# A helical minibinder on the strand face and terminal helix of YwqK

The target is the antitoxin YwqK from Vibrio, in a sequence that may be only one domain of the protein. The site poses a mixed chemical problem. A sheet offers aromatic and aliphatic patches broken up by charged and polar groups, and a helix beside it shows a greasy stripe edged with positive charge. A binder has to bury apolar side chains without stranding charges, and to place its own charges opposite the right partners. The starting binder is an 84-residue helical protein. Every structure and every binding outcome here is computed; nothing has been measured.

Target sequence: MIMRVTEEELEFEDDALIYNGGLFTGVVFSTYSNGTLREEHSYVNGFLEGKCKEWHENGQLSKEWTQCSGNNSMLISQWYENSTCKSRGTYEHGVELNYIEWDKNGHLIEERELEVGSNLHQYLEKMRKLSAR

Starting binder sequence: DEDEDEDEDDEILLAISQTAIRYLNKLQFYPHYPGDERQKILREFIEIIADALLNGDELDEDDLEKFKEALKKIIEERKEKAKK

In the starting model, binder helix 1 runs from the target's helix (Y123, K126, M127, L130) to its strands and loops (F12, D15, F47). Binder helix 2 lies along N119, Y123 and the G94–E96 strand end. Each round tries its changes on the best design so far, the incumbent.

## The F12 pocket and the N119 edge

The first round makes two changes, F29Y and D51V. Binder F29, late in helix 1, packs against E7, L10, F12 and L17 of the target. Binder D51, in helix 2, hydrogen-bonds to target N119. If the binder undergoes F29Y and D51V, its complex with the target is predicted to form less readily than the incumbent's, which therefore stays. The model no longer settles on one placement, so no new contacts can be read. Y29 brings a polar hydroxyl to a largely apolar pocket and V51 cannot replace the hydrogen bond; either may contribute.

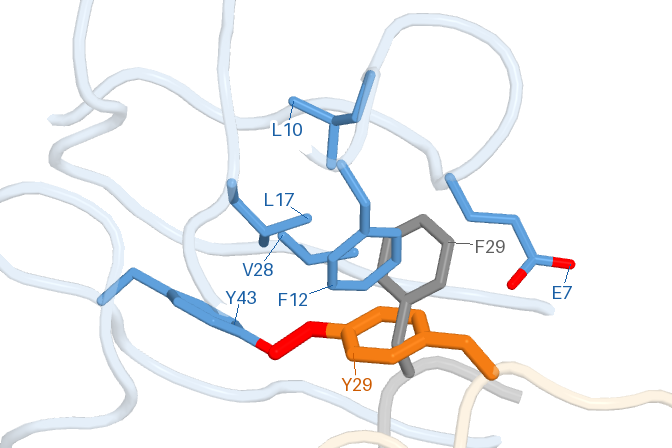
Close-up of F29Y, with the old side chain in gray, the new one in orange and target residues including E7, L10, F12 and L17 in blue. In every panel, a dashed line is a polar contact in that particular model; the text goes by what most predictions agree on, which may be fewer bonds.

The next round combines D51N with R78H. D51 again starts from its hydrogen bond to N119, while R78, in helix 3, has no lasting contact with the target. Predicted annotation: D51N with R78H in the binder — leaves binding to the target as is. The incumbent is kept. N51 still hydrogen-bonds to N119, and H78 touches nothing steadily. An uncharged polar group apparently serves here as well as an acid.

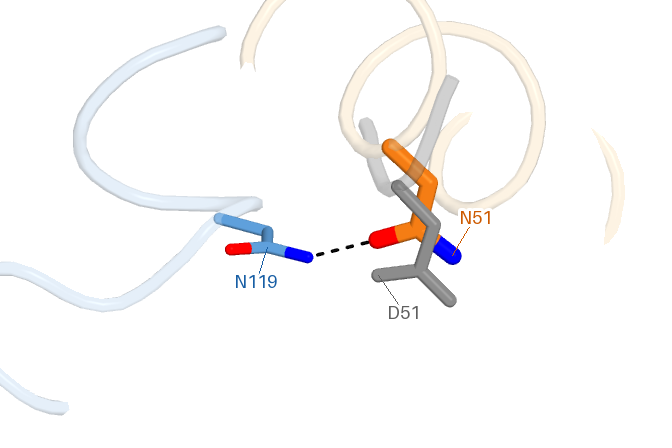
Close-up of D51N beside target N119.

## Charges facing K126 and E96

This round pairs D10N with R43V. Binder D10, in helix 1, forms a salt bridge with target K126 and packs on L130. Binder R43, in helix 2, forms one with target E96 but also lies near the like-charged R112. Entry type: variant. Change: D10N with R43V. Predicted verdict: destabilizing for binding. The incumbent stands. The interface cannot be read with confidence, but both changes remove a charge that had an opposite partner, which probably matters.

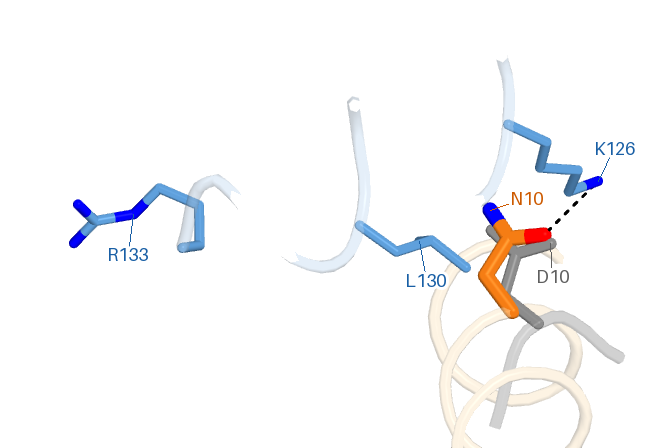
Close-up of D10N near target K126, L130 and R133.

R43 changes again in the following round, this time to glutamine, together with I46K. I46 sits one helical turn further along and packs on target G94, L120 and Y123. The way I see it, R43Q with I46K is a predicted loss for binding, and the incumbent remains. Again no reliable placement emerges. K46 would put a positive charge where an apolar side chain was packed, a likely source of trouble, though this round alone cannot separate it from R43Q.

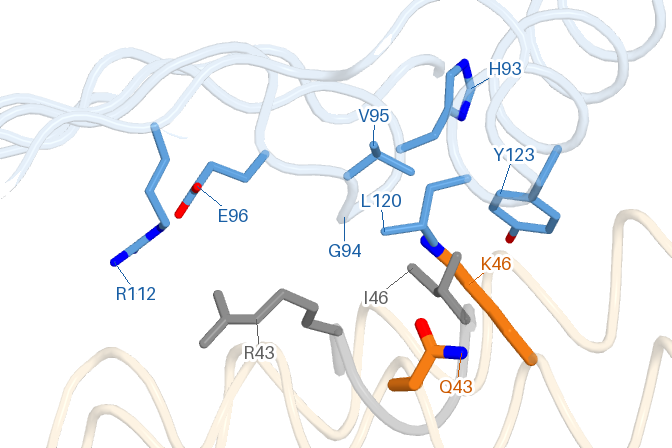
Close-up of I46K and R43Q, with target residues including G94, E96, R112, L120 and Y123.

## The D14–D15 corner and the leucine face

Here the changes are E2Y and K26T. E2, near the start of the binder, has no steady contact. K26, in helix 1, packs on target F12 and D15, and its side chain hydrogen-bonds to the backbone of D14. The effect of E2Y with K26T on predicted binding, judged against the incumbent, is neutral, so neither is carried forward. Y2 only grazes R133. T26 keeps F12 but gives up D14 and D15, which suggests that the lysine's polar contacts are not essential.

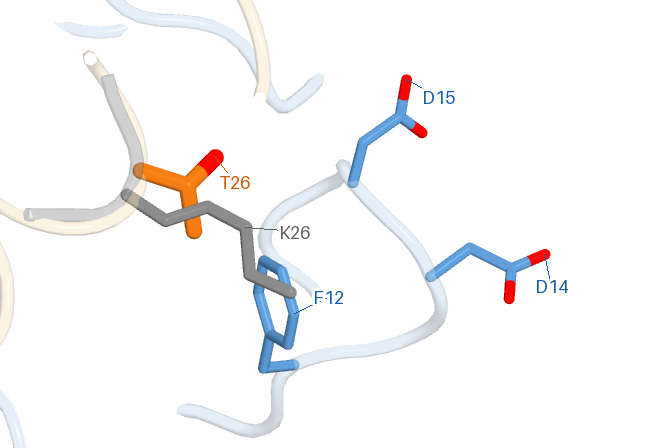
Close-up of K26T by target F12, D14 and D15.

The next round changes two neighboring leucines of helix 1, L13E and L14A. Binder L13 packs on target Y123, K126 and M127; L14 lightly touches M127 and L130. If the binder undergoes L13E and L14A, its complex with the target is predicted to form far less readily, and the incumbent holds. No dependable interface is left to inspect. The pair replaces one apolar side chain with a charge and trims another, so a loss of greasy contact is the natural inference.

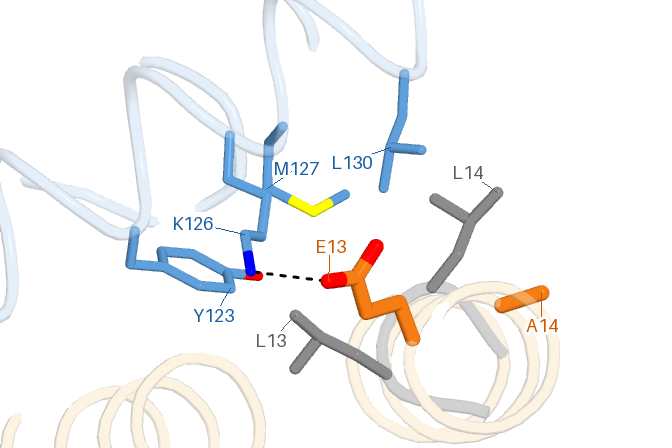
Close-up of L13E and L14A against target Y123, K126, M127 and L130.

Y23L and D51S come next. Binder Y23, in helix 1, hydrogen-bonds to target D14 and packs on D15; D51 holds its hydrogen bond to N119. Predicted annotation: Y23L with D51S in the binder — leaves binding to the target as is. The incumbent does not change. L23 merely brushes D15 and S51 merely brushes N119, while L13 picks up L130. Two polar contacts weaken at no predicted cost, so neither looks critical.

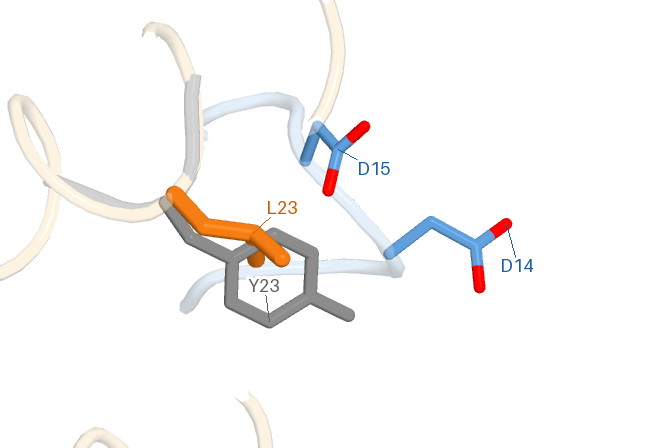
Close-up of Y23L near target D14 and D15.

## The small residue at position 50 and the polar rim

This round makes E2D and A50D. E2 still contacts nothing steadily, while binder A50, in helix 2, packs on target N119 and Y123. Entry type: variant. Change: E2D with A50D. Predicted verdict: neutral for binding, with the incumbent retained. The binder shifts on the target, however, and neither D2 nor D50 makes a steady contact. The Q39 side chain gains hydrogen bonds to the backbone of G94 and E96 and packs on E96; F29 loses L10 and L17, and I46 loses G94. The gains may offset the losses.

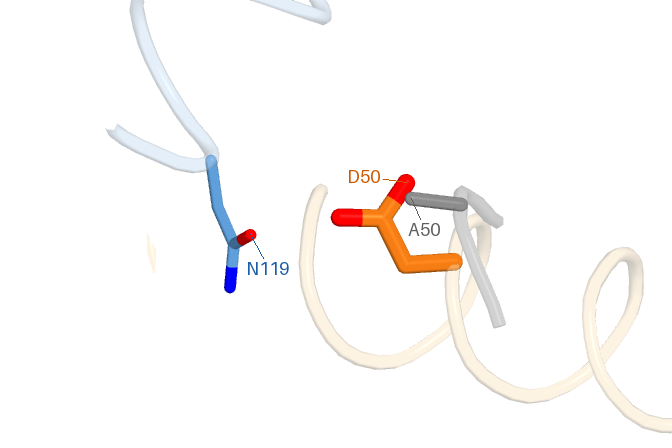
Close-up of A50D near target N119, with the old binder laid onto the new pose.

The following round joins E6A to R43Q. Binder E6, near the start of helix 1, forms a salt bridge with target K126, and R43 forms its own with E96. The way I see it, E6A with R43Q is a predicted non-event for binding; the incumbent stays. A6 has no steady contact, but the Q43 side chain now hydrogen-bonds to the backbone of E96, and Q28 packs on L48. Since R43Q is tolerated here, suspicion for its earlier failure falls more heavily on I46K.

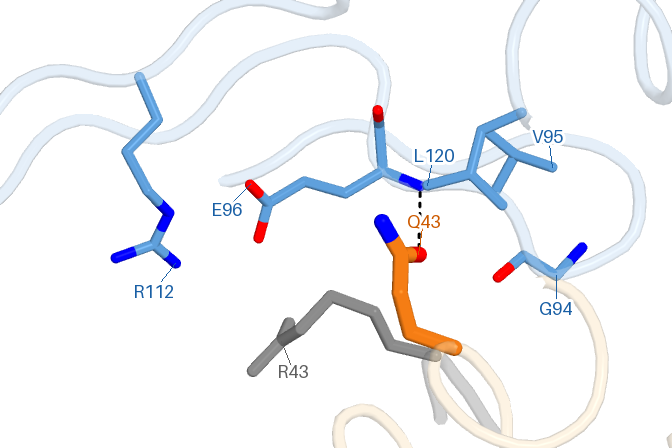
Close-up of R43Q, with target residues including G94, V95, E96, R112 and L120.

Next come K26E and A50N, at the lysine that reaches F12, D14 and D15 and the alanine that packs on N119 and Y123. The effect of K26E with A50N on predicted binding, judged against the incumbent, is a reduction, and the incumbent is kept. The model gives no trustworthy placement. E26 would set a negative charge near two target aspartates, a plausible reason, but A50N may share the blame.

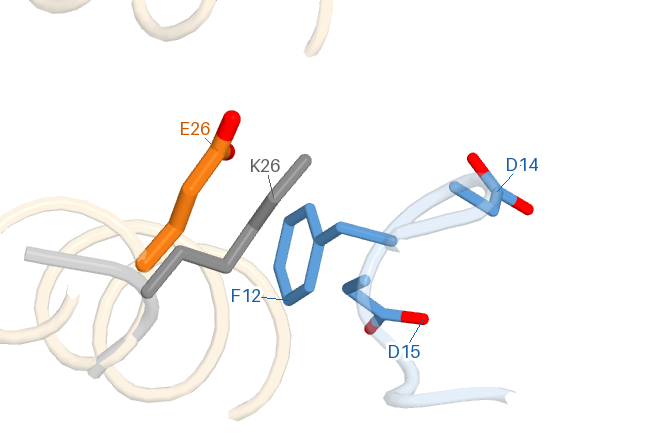
Close-up of K26E beside target F12, D14 and D15.

## The Y123–M127 stripe and F47

S17A and I49L are tried together. Binder S17, in helix 1, hydrogen-bonds to target Y123 and packs on M127; I49, in helix 2, packs on Y123. If the binder undergoes S17A and I49L, its complex with the target is predicted to form more readily. Both changes are carried forward in a new incumbent. A17 only skims Y123 and M127, and L49 still packs on Y123. A less polar surface may suit this stripe, but the contacts do not show which change helps.

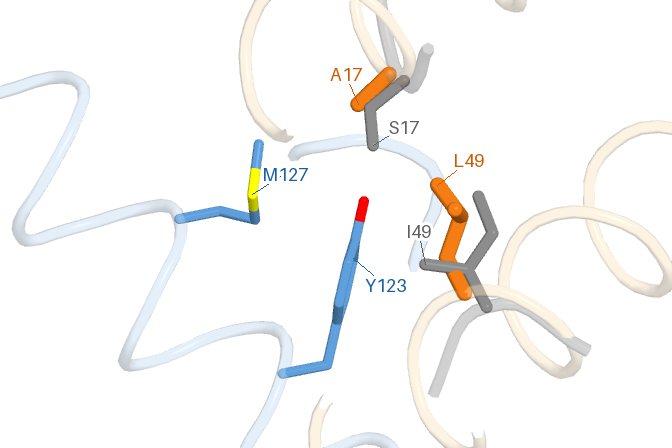
Close-up of S17A and I49L near target Y123 and M127.

On this new background the changes are L14I and R22Y. L14 packs on target L130, and R22, in the middle of helix 1, packs on F47. Predicted annotation: L14I with R22Y in the binder — weakens binding to the target. The incumbent is unchanged. Locally little seems wrong: I14 packs on M127 and L130, Y22 keeps F47, and F29 gains V28. The one visible loss is a salt bridge between D10 and target R133, which may not be the whole explanation.

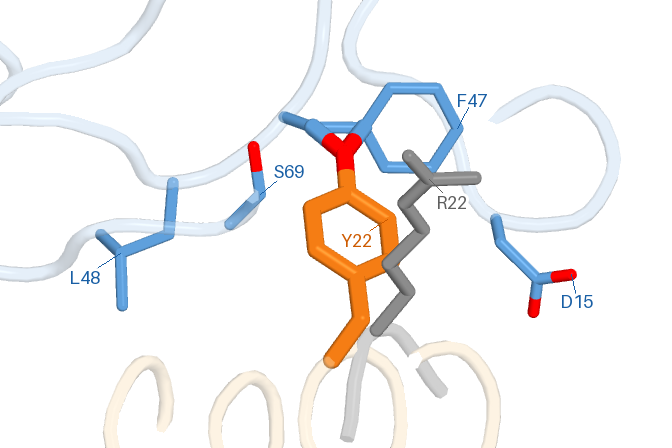
Close-up of R22Y, with target D15, F47, L48 and S69.

## The strand face from F12 to I76

Q28R and F29K fall side by side at the end of helix 1. Binder Q28 packs on target W65, and F29 fills the pocket of E7, L10, F12 and L17. Entry type: variant. Change: Q28R with F29K. Predicted verdict: destabilizing for binding. The incumbent stays. R28 only grazes E39 and H41. K29 gains a salt bridge with E7 and keeps F12, but loses L10 and L17. Elsewhere Q39 gains Y91 and I46 gains L120, while L13 loses K126. The new charge pair probably does not repay the lost apolar contact.

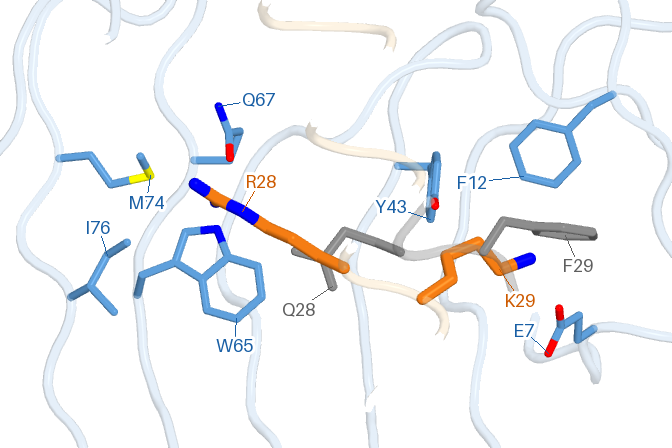
Close-up of Q28R and F29K, with target residues including E7, F12, W65 and I76.

G35I and R43N are both in helix 2. Binder G35 barely meets target K63, and R43, now without its E96 salt bridge, lies near the like-charged R112. The way I see it, G35I with R43N is a predicted gain for binding, and both changes enter the incumbent. I35 packs on W65 and I76, and N43 lightly touches G94, V95, E96 and L120. D36 gains a salt bridge with K63, while Q39 packs on Y91 and its side chain hydrogen-bonds to the backbone of G94. New apolar contact and relief of like charge may both help; their shares are unknown.

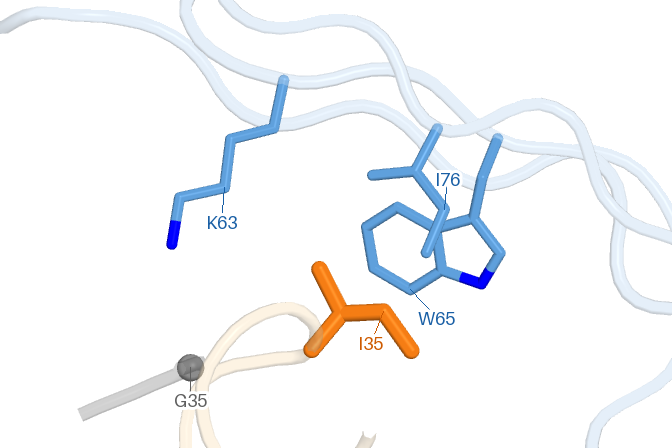
Close-up of G35I near target K63, W65 and I76.

## Packing on the target helix, and its flanks

The next changes, L49A and A50Y, swap a large and a small neighbor in helix 2. L49 packs on target Y123, and A50 on N119 and Y123. The effect of L49A with A50Y on predicted binding, judged against the incumbent, is a reduction; the incumbent stands. A49 loses steady contact, whereas Y50 reaches N119, Q122, Y123 and K126. Q39 gains M74, but L13 loses M127, I21 loses N72 and Q28 loses H41. The bulky tyrosine may disturb the packing elsewhere, so its extra contacts do not pay.

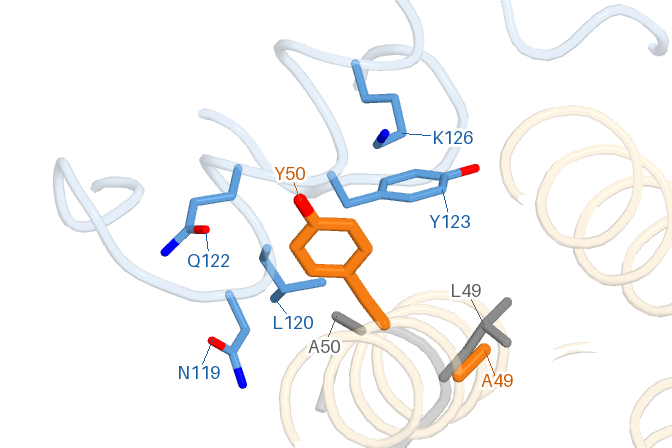
Close-up of A50Y and L49A against target N119, L120, Q122, Y123 and K126.

D10R and L13Q return to helix 1. D10 forms salt bridges with target K126 and R133 and packs on L130; L13 packs on K126 and M127. If the binder undergoes D10R and L13Q, its complex with the target is predicted to form far less readily, and the incumbent is retained. No confident arrangement survives. R10 would face two positive charges, and repulsion is the likeliest reason, with the loss of leucine a possible second.

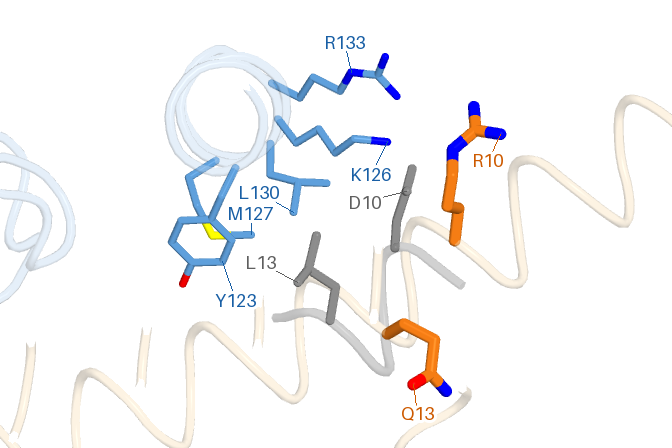
Close-up of D10R and L13Q, with target residues including K126, M127, L130 and R133.

R22F and A50I follow. R22 forms a salt bridge with target D15 and packs on F47; A50 keeps its contacts with N119 and Y123. Predicted annotation: R22F with A50I in the binder — weakens binding to the target. The incumbent does not move. F22 still packs on F47, and I50 adds L120 to N119 and Y123. N25 gains a hydrogen bond to Q67, but K26 loses F12 and L54 loses Q122. The missing charge opposite D15 may explain part of this.

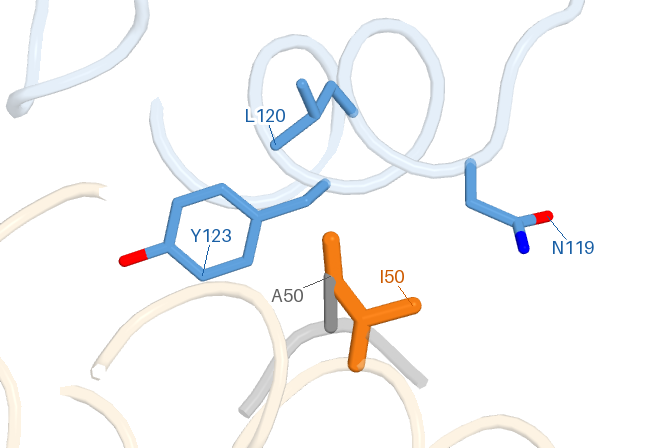
Close-up of A50I near target N119, L120 and Y123.

Another round tests P31S and D36E. P31, at the end of helix 1, has no steady contact, and D36, early in helix 2, forms a salt bridge with target K63. Entry type: variant. Change: P31S with D36E. Predicted verdict: stabilizing for binding. Both changes join the incumbent. E36 keeps the salt bridge, S31 still touches nothing steadily, and H32 now packs on R38. These contacts only partly account for the gain.

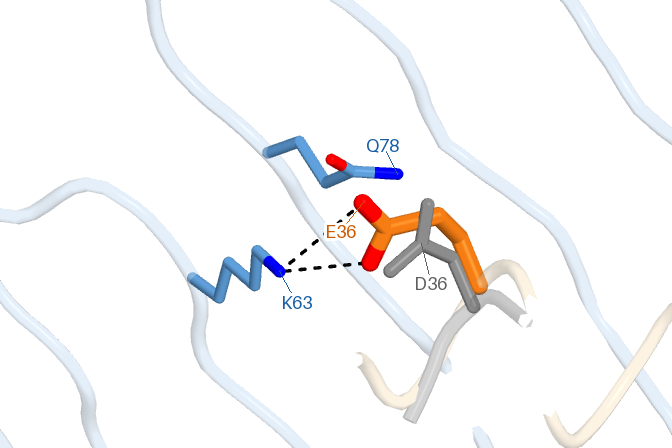
Close-up of D36E beside target K63 and Q78.

## The final interface

That last incumbent is the overall best, and it is predicted to bind far better than the start. It carries S17A, P31S, G35I, D36E, R43N and I49L.

Final binder sequence: DEDEDEDEDDEILLAIAQTAIRYLNKLQFYSHYPIEERQKILNEFIEILADALLNGDELDEDDLEKFKEALKKIIEERKEKAKK

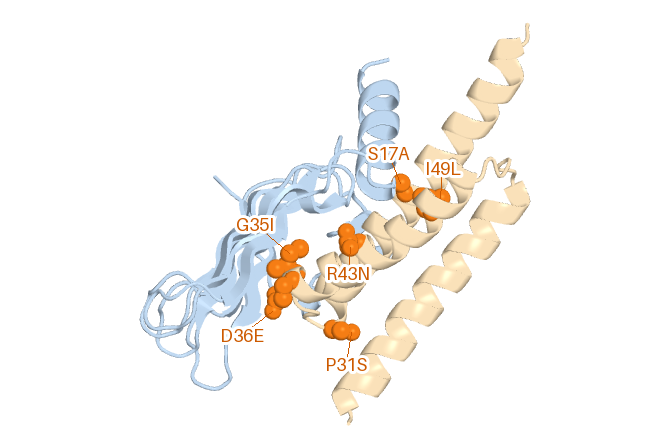
The whole final complex, with the target in pale blue, the binder in pale orange and the side chains that differ from the start as orange spheres.

## What this target wants from a binder

The predictions favor an apolar core along the target's helix. Leucines at 13 and 14 face K126, M127 and L130, while I46 and L49 meet Y123. Polar or charged replacements at 13 and 46 appear only in losing pairs. Position 50 is best kept small: tyrosine, isoleucine and asparagine all occur in weaker pairs, and aspartate is tolerated only with a shift of the binder. At the strands, F29 suits the pocket around F12, where neither tyrosine nor lysine comes through well, and I35 offers W65 and I76 an apolar partner.

Charge should follow the target's own pattern. An acid at 10 suits K126, and an acid at 36 suits K63. A positive residue at 22 seems to suit D15, since both aromatic replacements fall in losing pairs. At 26, threonine is tolerated, but glutamate is best avoided near D14 and D15. Near R112, position 43 accepts an uncharged polar side chain.

Other polar contacts look more negotiable. D51 can become asparagine or serine without predicted cost, and the contacts of E6 and Y23 also appear dispensable. Because every round changes two residues at once, these are leanings rather than proofs, and they remain predictions until binding is measured.